User: The target is HypC, a bacterial hydrogenase maturation factor.
Its sequence: MCLGIPGQIVAITDAGRMMALADVSGVKRAVNVACVAEGPLEDLLGHWALIHVGFAMSLIDEAEAARTLEALRDLGEAQETLAQMAEGAAALEGRG
The starting minibinder: SLKPPMELYKEILENEKKSSPVNYLEIRLVIQKKIRREARKEGKKDIEKEAEKQIKIIKKQMIKILRKRFKKHEKIYGKGDKEAFEEMLASL

Folding the sequences together gives this model.
């Protein structure tokens, strides 16, 4: 159900295959970094990524990762009305 | 947390616009999927249909970006890597 989970890239495990190791909430997971690599893979070390089904989809910074998790948690914790959620989505769609 | 949920959404999503188009799209997608789910439970078909429309639009945008990025490294991939990537896209 959740699309991406923040994880921190902690090692490059196979550069020829674009593979790295990400720390996802204390658990190390293999991750393909082809979608986020722009140069030497070692530049990815220490960076945060959104990880989905074994792929790093996007790089995010630590503050962005924390805000993303907070937003997803607040969506799940809030007993919000459908109207409030629709209003937030409309704001994202570029209210002018 | 003492902030109203809608105010927190706006702060986070405006900041995400600057940083990563895929993360921004993912947050929008999660929101639309939650709206669809709640509208189904409440029998609000017009809201459900609009959310479904937005889900399809957002998925297309995400897939386009991710394929472009994956293709940049196409020559190093084996058949299994491409199949895994397409499976990831299908799970969005």
């Amino acid at each position: 159900m959740c699309l991406g989970i923040p994880g921190q890239i902690v090692a490059i495990t196979d550069a020829g295959r674009m593979m790295a190791l990400a720390d996802v909430s204390g658990v190390k997971r293999a991750v393909n970094v082809a979608c986020v690599a722009e140069g030497p893979l070692e530049d990815l070390l220490g960076h945060w990524a959104l990880i989905h089904v074994g792929f790093a989809m996007s790089l995010i910074d630590e503050a962005e990762a924390a805000r993303t998790l907070e937003a997803l948690r607040d969506l799940g914790e809030a007993q919000e009305t459908l109207a409030q959620m629709a209003e937030g989505a409309a704001a994202l769609e570029g209210r002018g | 947390s003492l902030k109203p949920p809608m105010e927190l959404y706006k702060e986070i999503l405006e900041n995400e616009k600057k940083s990563s188009p895929v993360n921004y799209l993912e947050i929008r997608l999660v929101i639309q999927k939650k709206i669809r789910r709640e509208a189904r439970k409440e029998g609000k078909k017009d809201i459900e249909k609009e959310a479904e429309k937005q889900i399809k639009i957002i998925k297309k945008q995400m897939i386009k970006i991710l394929r472009k990025r994956f293709k940049k490294h196409e020559k190093i991939y084996g058949k299994g890597d491409k199949e895994a990537f397409e499976e990831m896209l299908a799970s969005l």
What is the site like?

Reply: On the target, strands and loops supply nonpolar residues such as M18, C35, L50, F55 and M57, alongside a helix carrying E64, R67 and L75. All structures and binding outcomes here are computed, with no experiment behind them. Each round mutates the best binder so far, the incumbent.

User: How is binding affected by R28N+Y77M+M88Y? R28 has no steady partner, Y77 touches target A34, and M88 rests on target H52, V53 and F55.

Reply: Negatively, by prediction, so the start remains the incumbent. No reliable bound arrangement emerges, and no single mutation can be blamed.

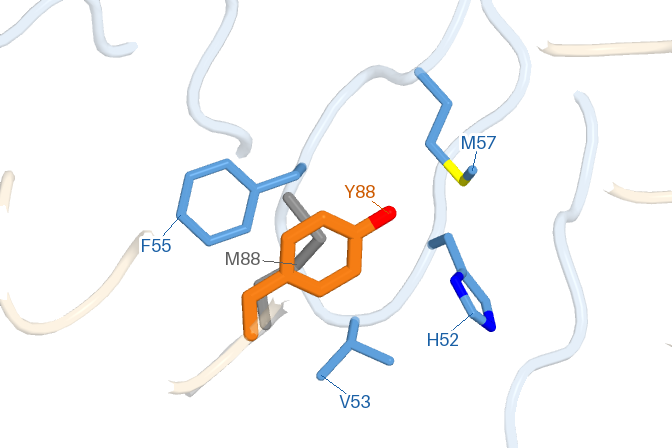
M88Y near target H52, V53, F55 and M57, with the old side chain gray, the new one orange and target residues blue. These views use one predicted model apiece and draw its polar contacts as dashes; the description keeps to bonds found in a majority of the models.

User: Is N23Q+R37N+R69V a gain or a loss? N23 hydrogen-bonds to target E64 and T68, R69 to target M57's backbone, and R37 has no lasting contact.

Reply: A predicted loss. The binder's placement is again uncertain. Disturbed hydrogen bonds could contribute, but the mutations aren't separated.

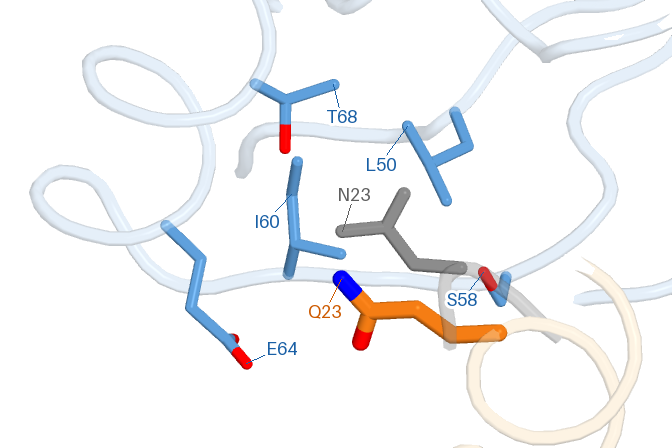
N23Q beside target L50, I60, E64 and T68.

User: What happens with Y77L alone, at the loop position touching target A34?

Reply: Predicted binding increases greatly, and this becomes the incumbent. Leucine lies against target R17 and M18, although binder I12 leaves target R67. A smaller, nonpolar side chain probably fits this patch better.

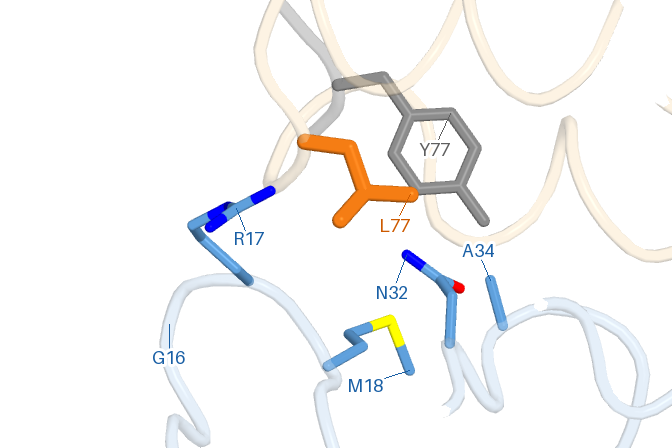
Y77L beside target R17, M18 and A34.

User: Is the interaction reinforced by R69F? This helix 3 arginine touches target C35 and bonds to target M57's backbone.

Reply: No, it is predicted to be undermined. Phenylalanine keeps the C35 contact but cannot donate the hydrogen bond, which likely outweighs new contacts elsewhere.

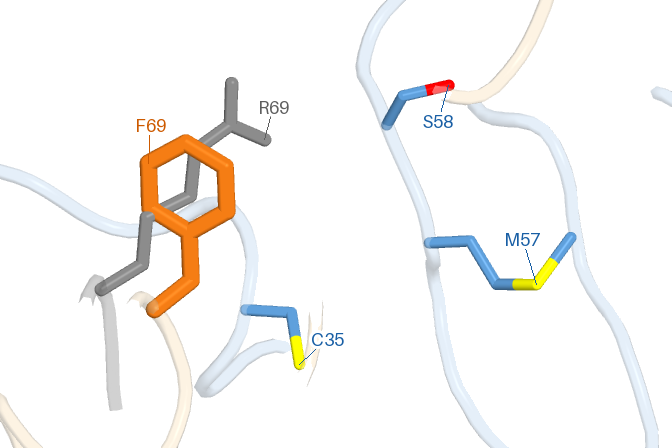
R69F beside target C35, M57 and S58.

User: How does N23D affect binding? In the incumbent, this helix 2 asparagine touches target L50 and bonds to target E64.

Reply: Negatively, in the model. Aspartate sits against target L50, I60 and E64, but replaces a hydrogen-bond donor with a negative charge that E64 probably repels.

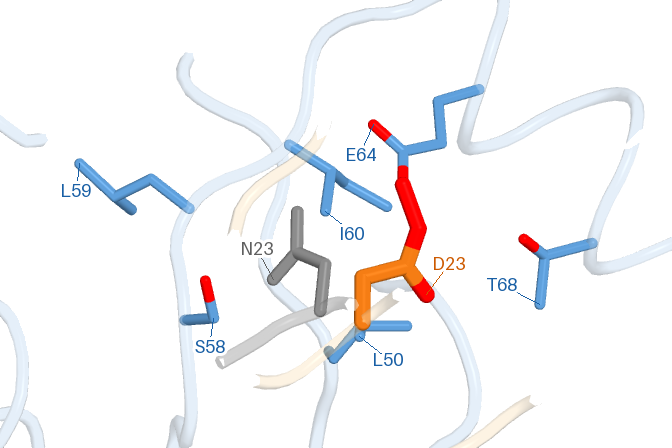
N23D beside target L50, I60 and E64.

User: Would S19F be a gain or a loss? This loop serine has no steady partner.

Reply: Seemingly neither; predicted binding is similar, so the incumbent stays. Phenylalanine reaches target R67 and binder K3 pairs with target D74, while binder L92 leaves target H52. These shifts may offset each other.

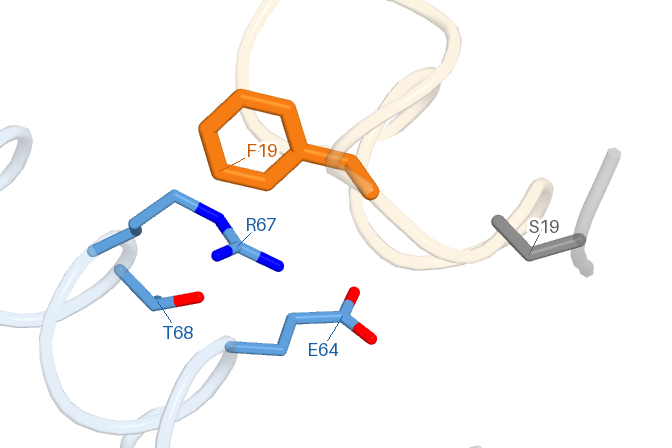
S19F near target E64, R67 and T68, with the old binder overlaid on the new pose.

User: What happens with E26R+K33V+L66F? E26 touches target L3 and G4, bonding to G4's backbone; K33 has no stable contact; L66 touches target M57.

Reply: Computed binding decreases. R26 moves to target L50 and a salt bridge with target E64, V33 meets target M1, and F66 covers target C35 and M57. However, the binder shifts, and its V22 and K34 lose contacts, perhaps costing more than the additions return.

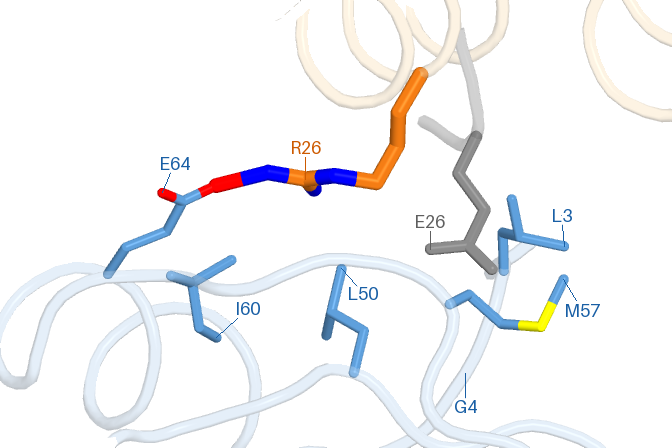
E26R among target L3, G4, L50 and E64.

User: Does E26Y reinforce the interaction, replacing that same helix 2 glutamate at target L3 and G4?

Reply: Yes, it is predicted to, and it joins Y77L in the incumbent. Tyrosine preserves those contacts and the backbone bond while reaching target L50 and M57, and binder V30 gains target L72. A ring plausibly suits this greasy surface better than a carboxylate.

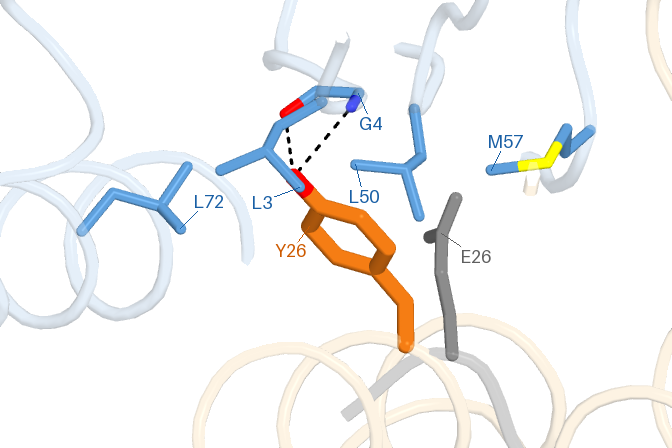
E26Y among target L3, G4, L50 and M57.

User: How is binding affected by I31Y+K34E+R37N in helix 2? I31 and K34 lean on target L75, K34 also bonds to its backbone, and R37 now pairs with target E77.

Reply: Negatively, the prediction says. Y31 and N37 find no steady partners, and E34 only grazes L75. Lost packing and lost positive charge near E77 are both plausible causes.

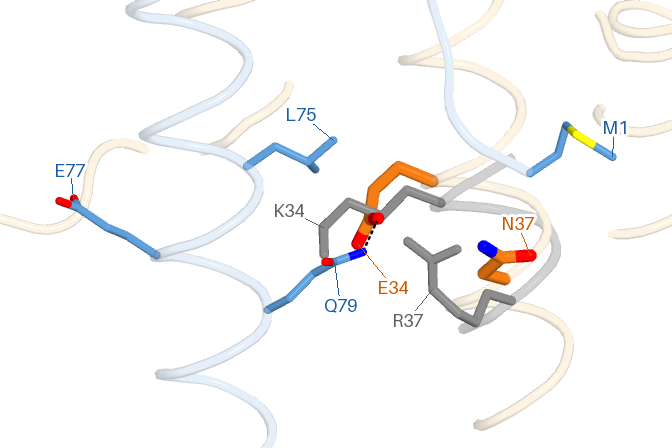
K34E+R37N near target L75 and E77.

User: Is S20T a gain or a loss? This loop serine's side chain hydrogen-bonds to target S58 and E64.

Reply: A loss, as modelled. Threonine keeps the S58 bond and a bond from its own backbone to E64, but the side-chain bond to E64 goes, as does binder S19's bond to target R67. The added methyl may misalign the hydroxyl.

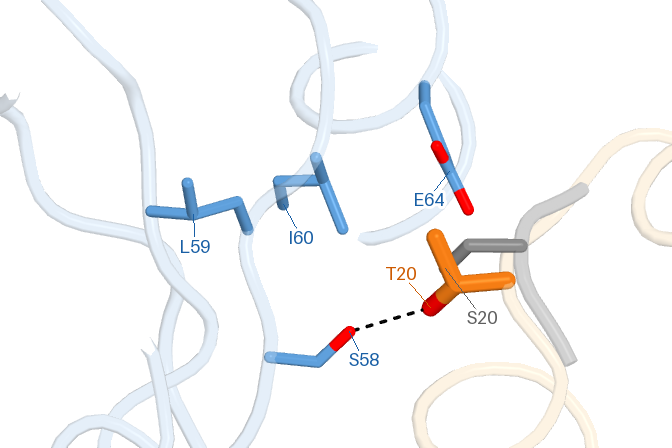
S20T beside target S58 and E64.

User: What happens with I27L? This helix 2 isoleucine only brushes target T68, A71 and L72.

Reply: Predicted binding stays about level, and the incumbent stands. Leucine brushes the same residues, so the two seem interchangeable here, although two bonds to target R67 disappear elsewhere.

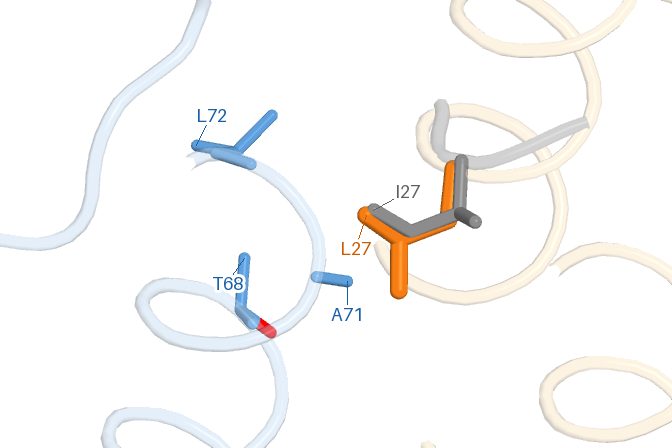
I27L near target T68, A71 and L72.

User: Would Y26Q+R69Y+M88I reinforce the interaction? Y26 spans target L3, G4, L50 and M57, R69 bonds to M57's backbone, and M88 covers target H52, V53 and F55.

Reply: No, it is expected to be severely undermined. Q26 loses L50 and M57, Y69 loses the backbone bond, and I88 keeps its partners. The missing bond echoes R69F, but its share of the damage is unknown.

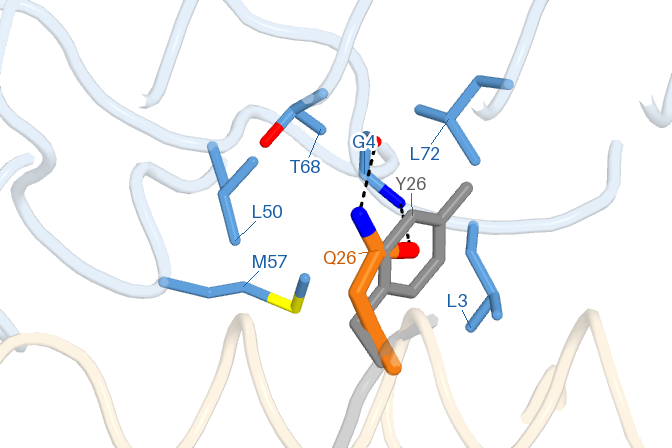
Y26Q among target L3, G4, L50 and M57.

User: How does L66F+I76M+L92Y affect binding? Binder L66 touches target C35 and M57, binder I76 target M18, and binder L92 target H52.

Reply: Very negatively, by prediction. F66 loses C35, M76 leaves M18 and merely skims target G16, and Y92 adds M57 while binder M62 loses it. Disrupted nonpolar packing is a likely cause, with no single mutation isolated.

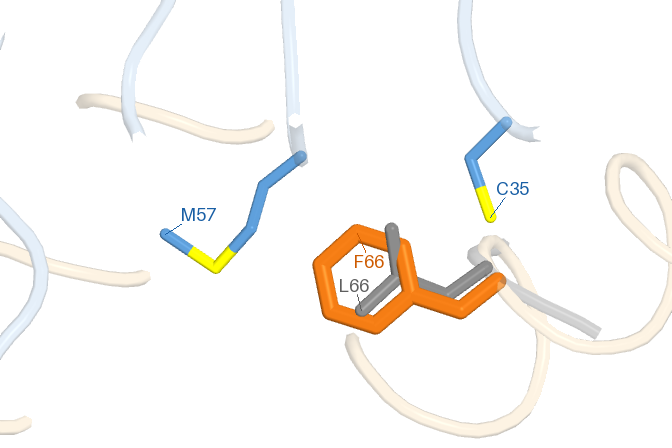
L66F beside target C35 and M57.

User: Is S19F+Y26T+I27L a gain or a loss? S19 now touches target E64 and bonds to target R67, Y26 holds its patch around target G4 and L50, and I27 makes only light contact.

Reply: A predicted gain, so all three enter the incumbent. F19 rests on E64 and R67, T26 touches target L3 and L50 without the G4 bond, and L27 stays peripheral. Binder K3 engages target D74, while binder Y9 and I12 leave target L75. S19F and I27L each changed little alone, but Y26T has no solo test, so the benefit may depend on the combination.

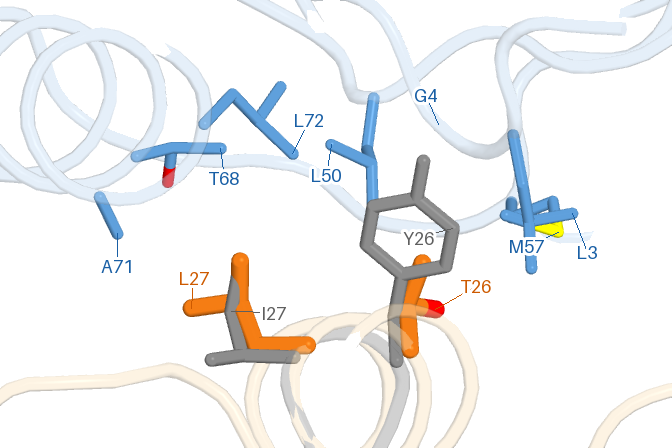
Y26T+I27L near target L3, L50, T68 and L72.

User: What happens with H73I? This helix 3 histidine touches target M18 and A34 and bonds to target A37's backbone.

Reply: Modelled binding hardly moves, and the incumbent stays. Isoleucine retains both packing partners without the bond, suggesting that bond adds little.

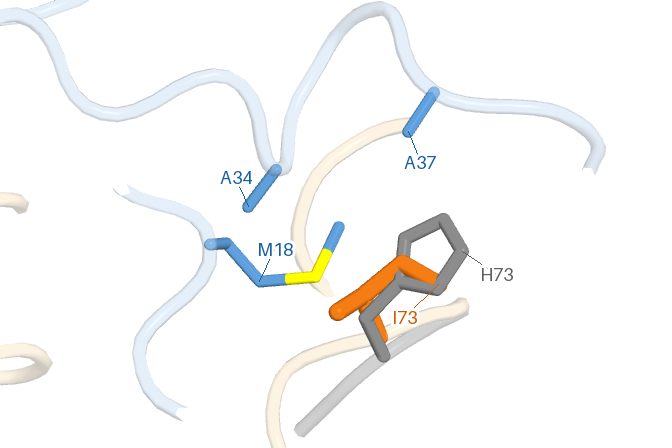
H73I beside target M18, A34 and A37.

User: Is the interaction reinforced by N23V? N23 currently touches target L50 and I60 and bonds to target E64 and T68.

Reply: No, the model has it undermined. Valine touches L50 and T68 but makes neither hydrogen bond, and binder K3's hold on target D74 loosens. This spot probably needs a polar side chain that can donate.

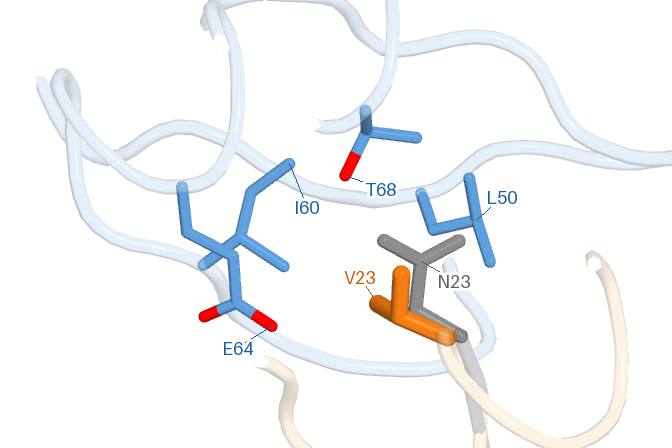
N23V near target L50, E64 and T68, with the old binder overlaid on the new pose.

User: How is binding affected by K17G? This helix 1 lysine has no steady target contact.

Reply: It isn't, really, in the prediction, so lysine stays. Glycine finds no partner either, presumably because the position lies outside the interface.

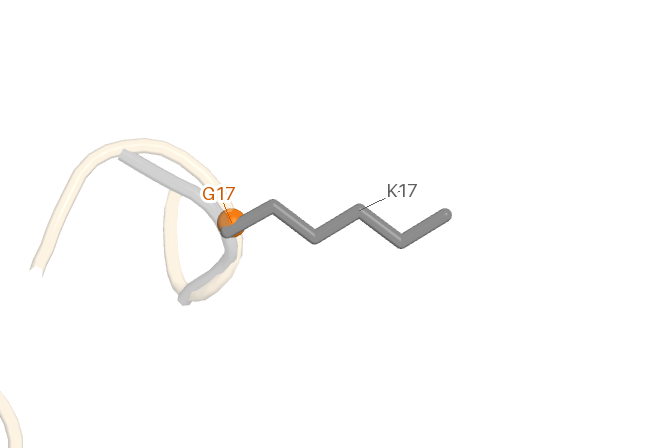
K17G, with no target residue close enough to draw.

User: Is D81N a gain or a loss? This helix 4 aspartate forms a salt bridge with target R17.

Reply: A wash, as computed, so it isn't kept. Asparagine hydrogen-bonds to target N32 instead, which may compensate.

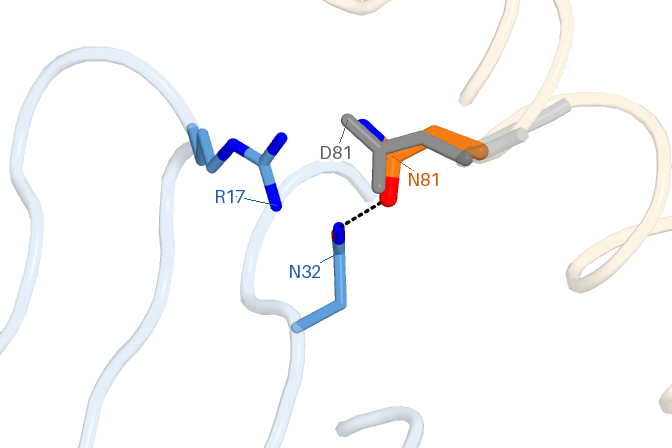
D81N beside target R17 and N32.

User: Which design comes out best overall?

Reply: The one carrying S19F+E26T+I27L+Y77L, predicted to bind far better than the start, with a confidently modelled interface.
Its sequence: SLKPPMELYKEILENEKKFSPVNYLTLRLVIQKKIRREARKEGKKDIEKEAEKQIKIIKKQMIKILRKRFKKHEKILGKGDKEAFEEMLASL

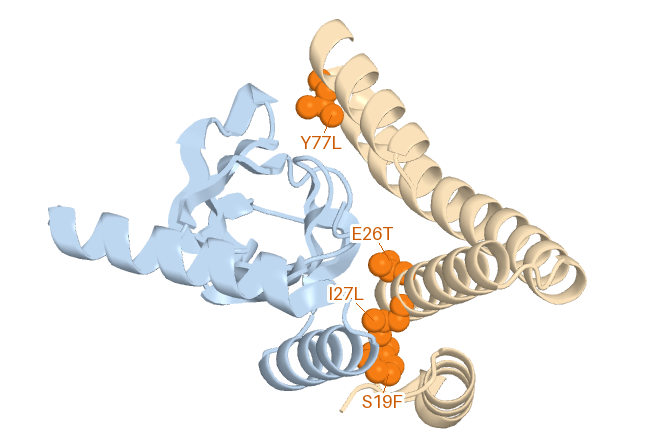
The final complex, with the target pale blue, the binder pale orange and side chains that differ from the start as orange spheres.

User: What does this target want from a binder?

Reply: The predictions favor well-placed hydrogen bonds: binder S20 to target S58 and E64, binder N23 to target E64 and T68, and binder R69 to target M57's backbone. Around these they favor nonpolar packing, most clearly leucine at binder position 77 against target R17 and M18. Binder L66, F70, I76, F85 and M88 cover the target's M18, C35, F55 and M57, while binder K34 and R37 complement target E77, though none of these is tested alone. At binder position 26, uncharged residues reaching target L3 and L50 fare best: tyrosine, or threonine alongside F19 and L27.

Binder positions 17, 27, 73 and 81 tolerate the substitutions tried. The predictions argue against an acidic or nonpolar residue at 23, threonine at 20, and trading the arginine at 69 for an aromatic ring.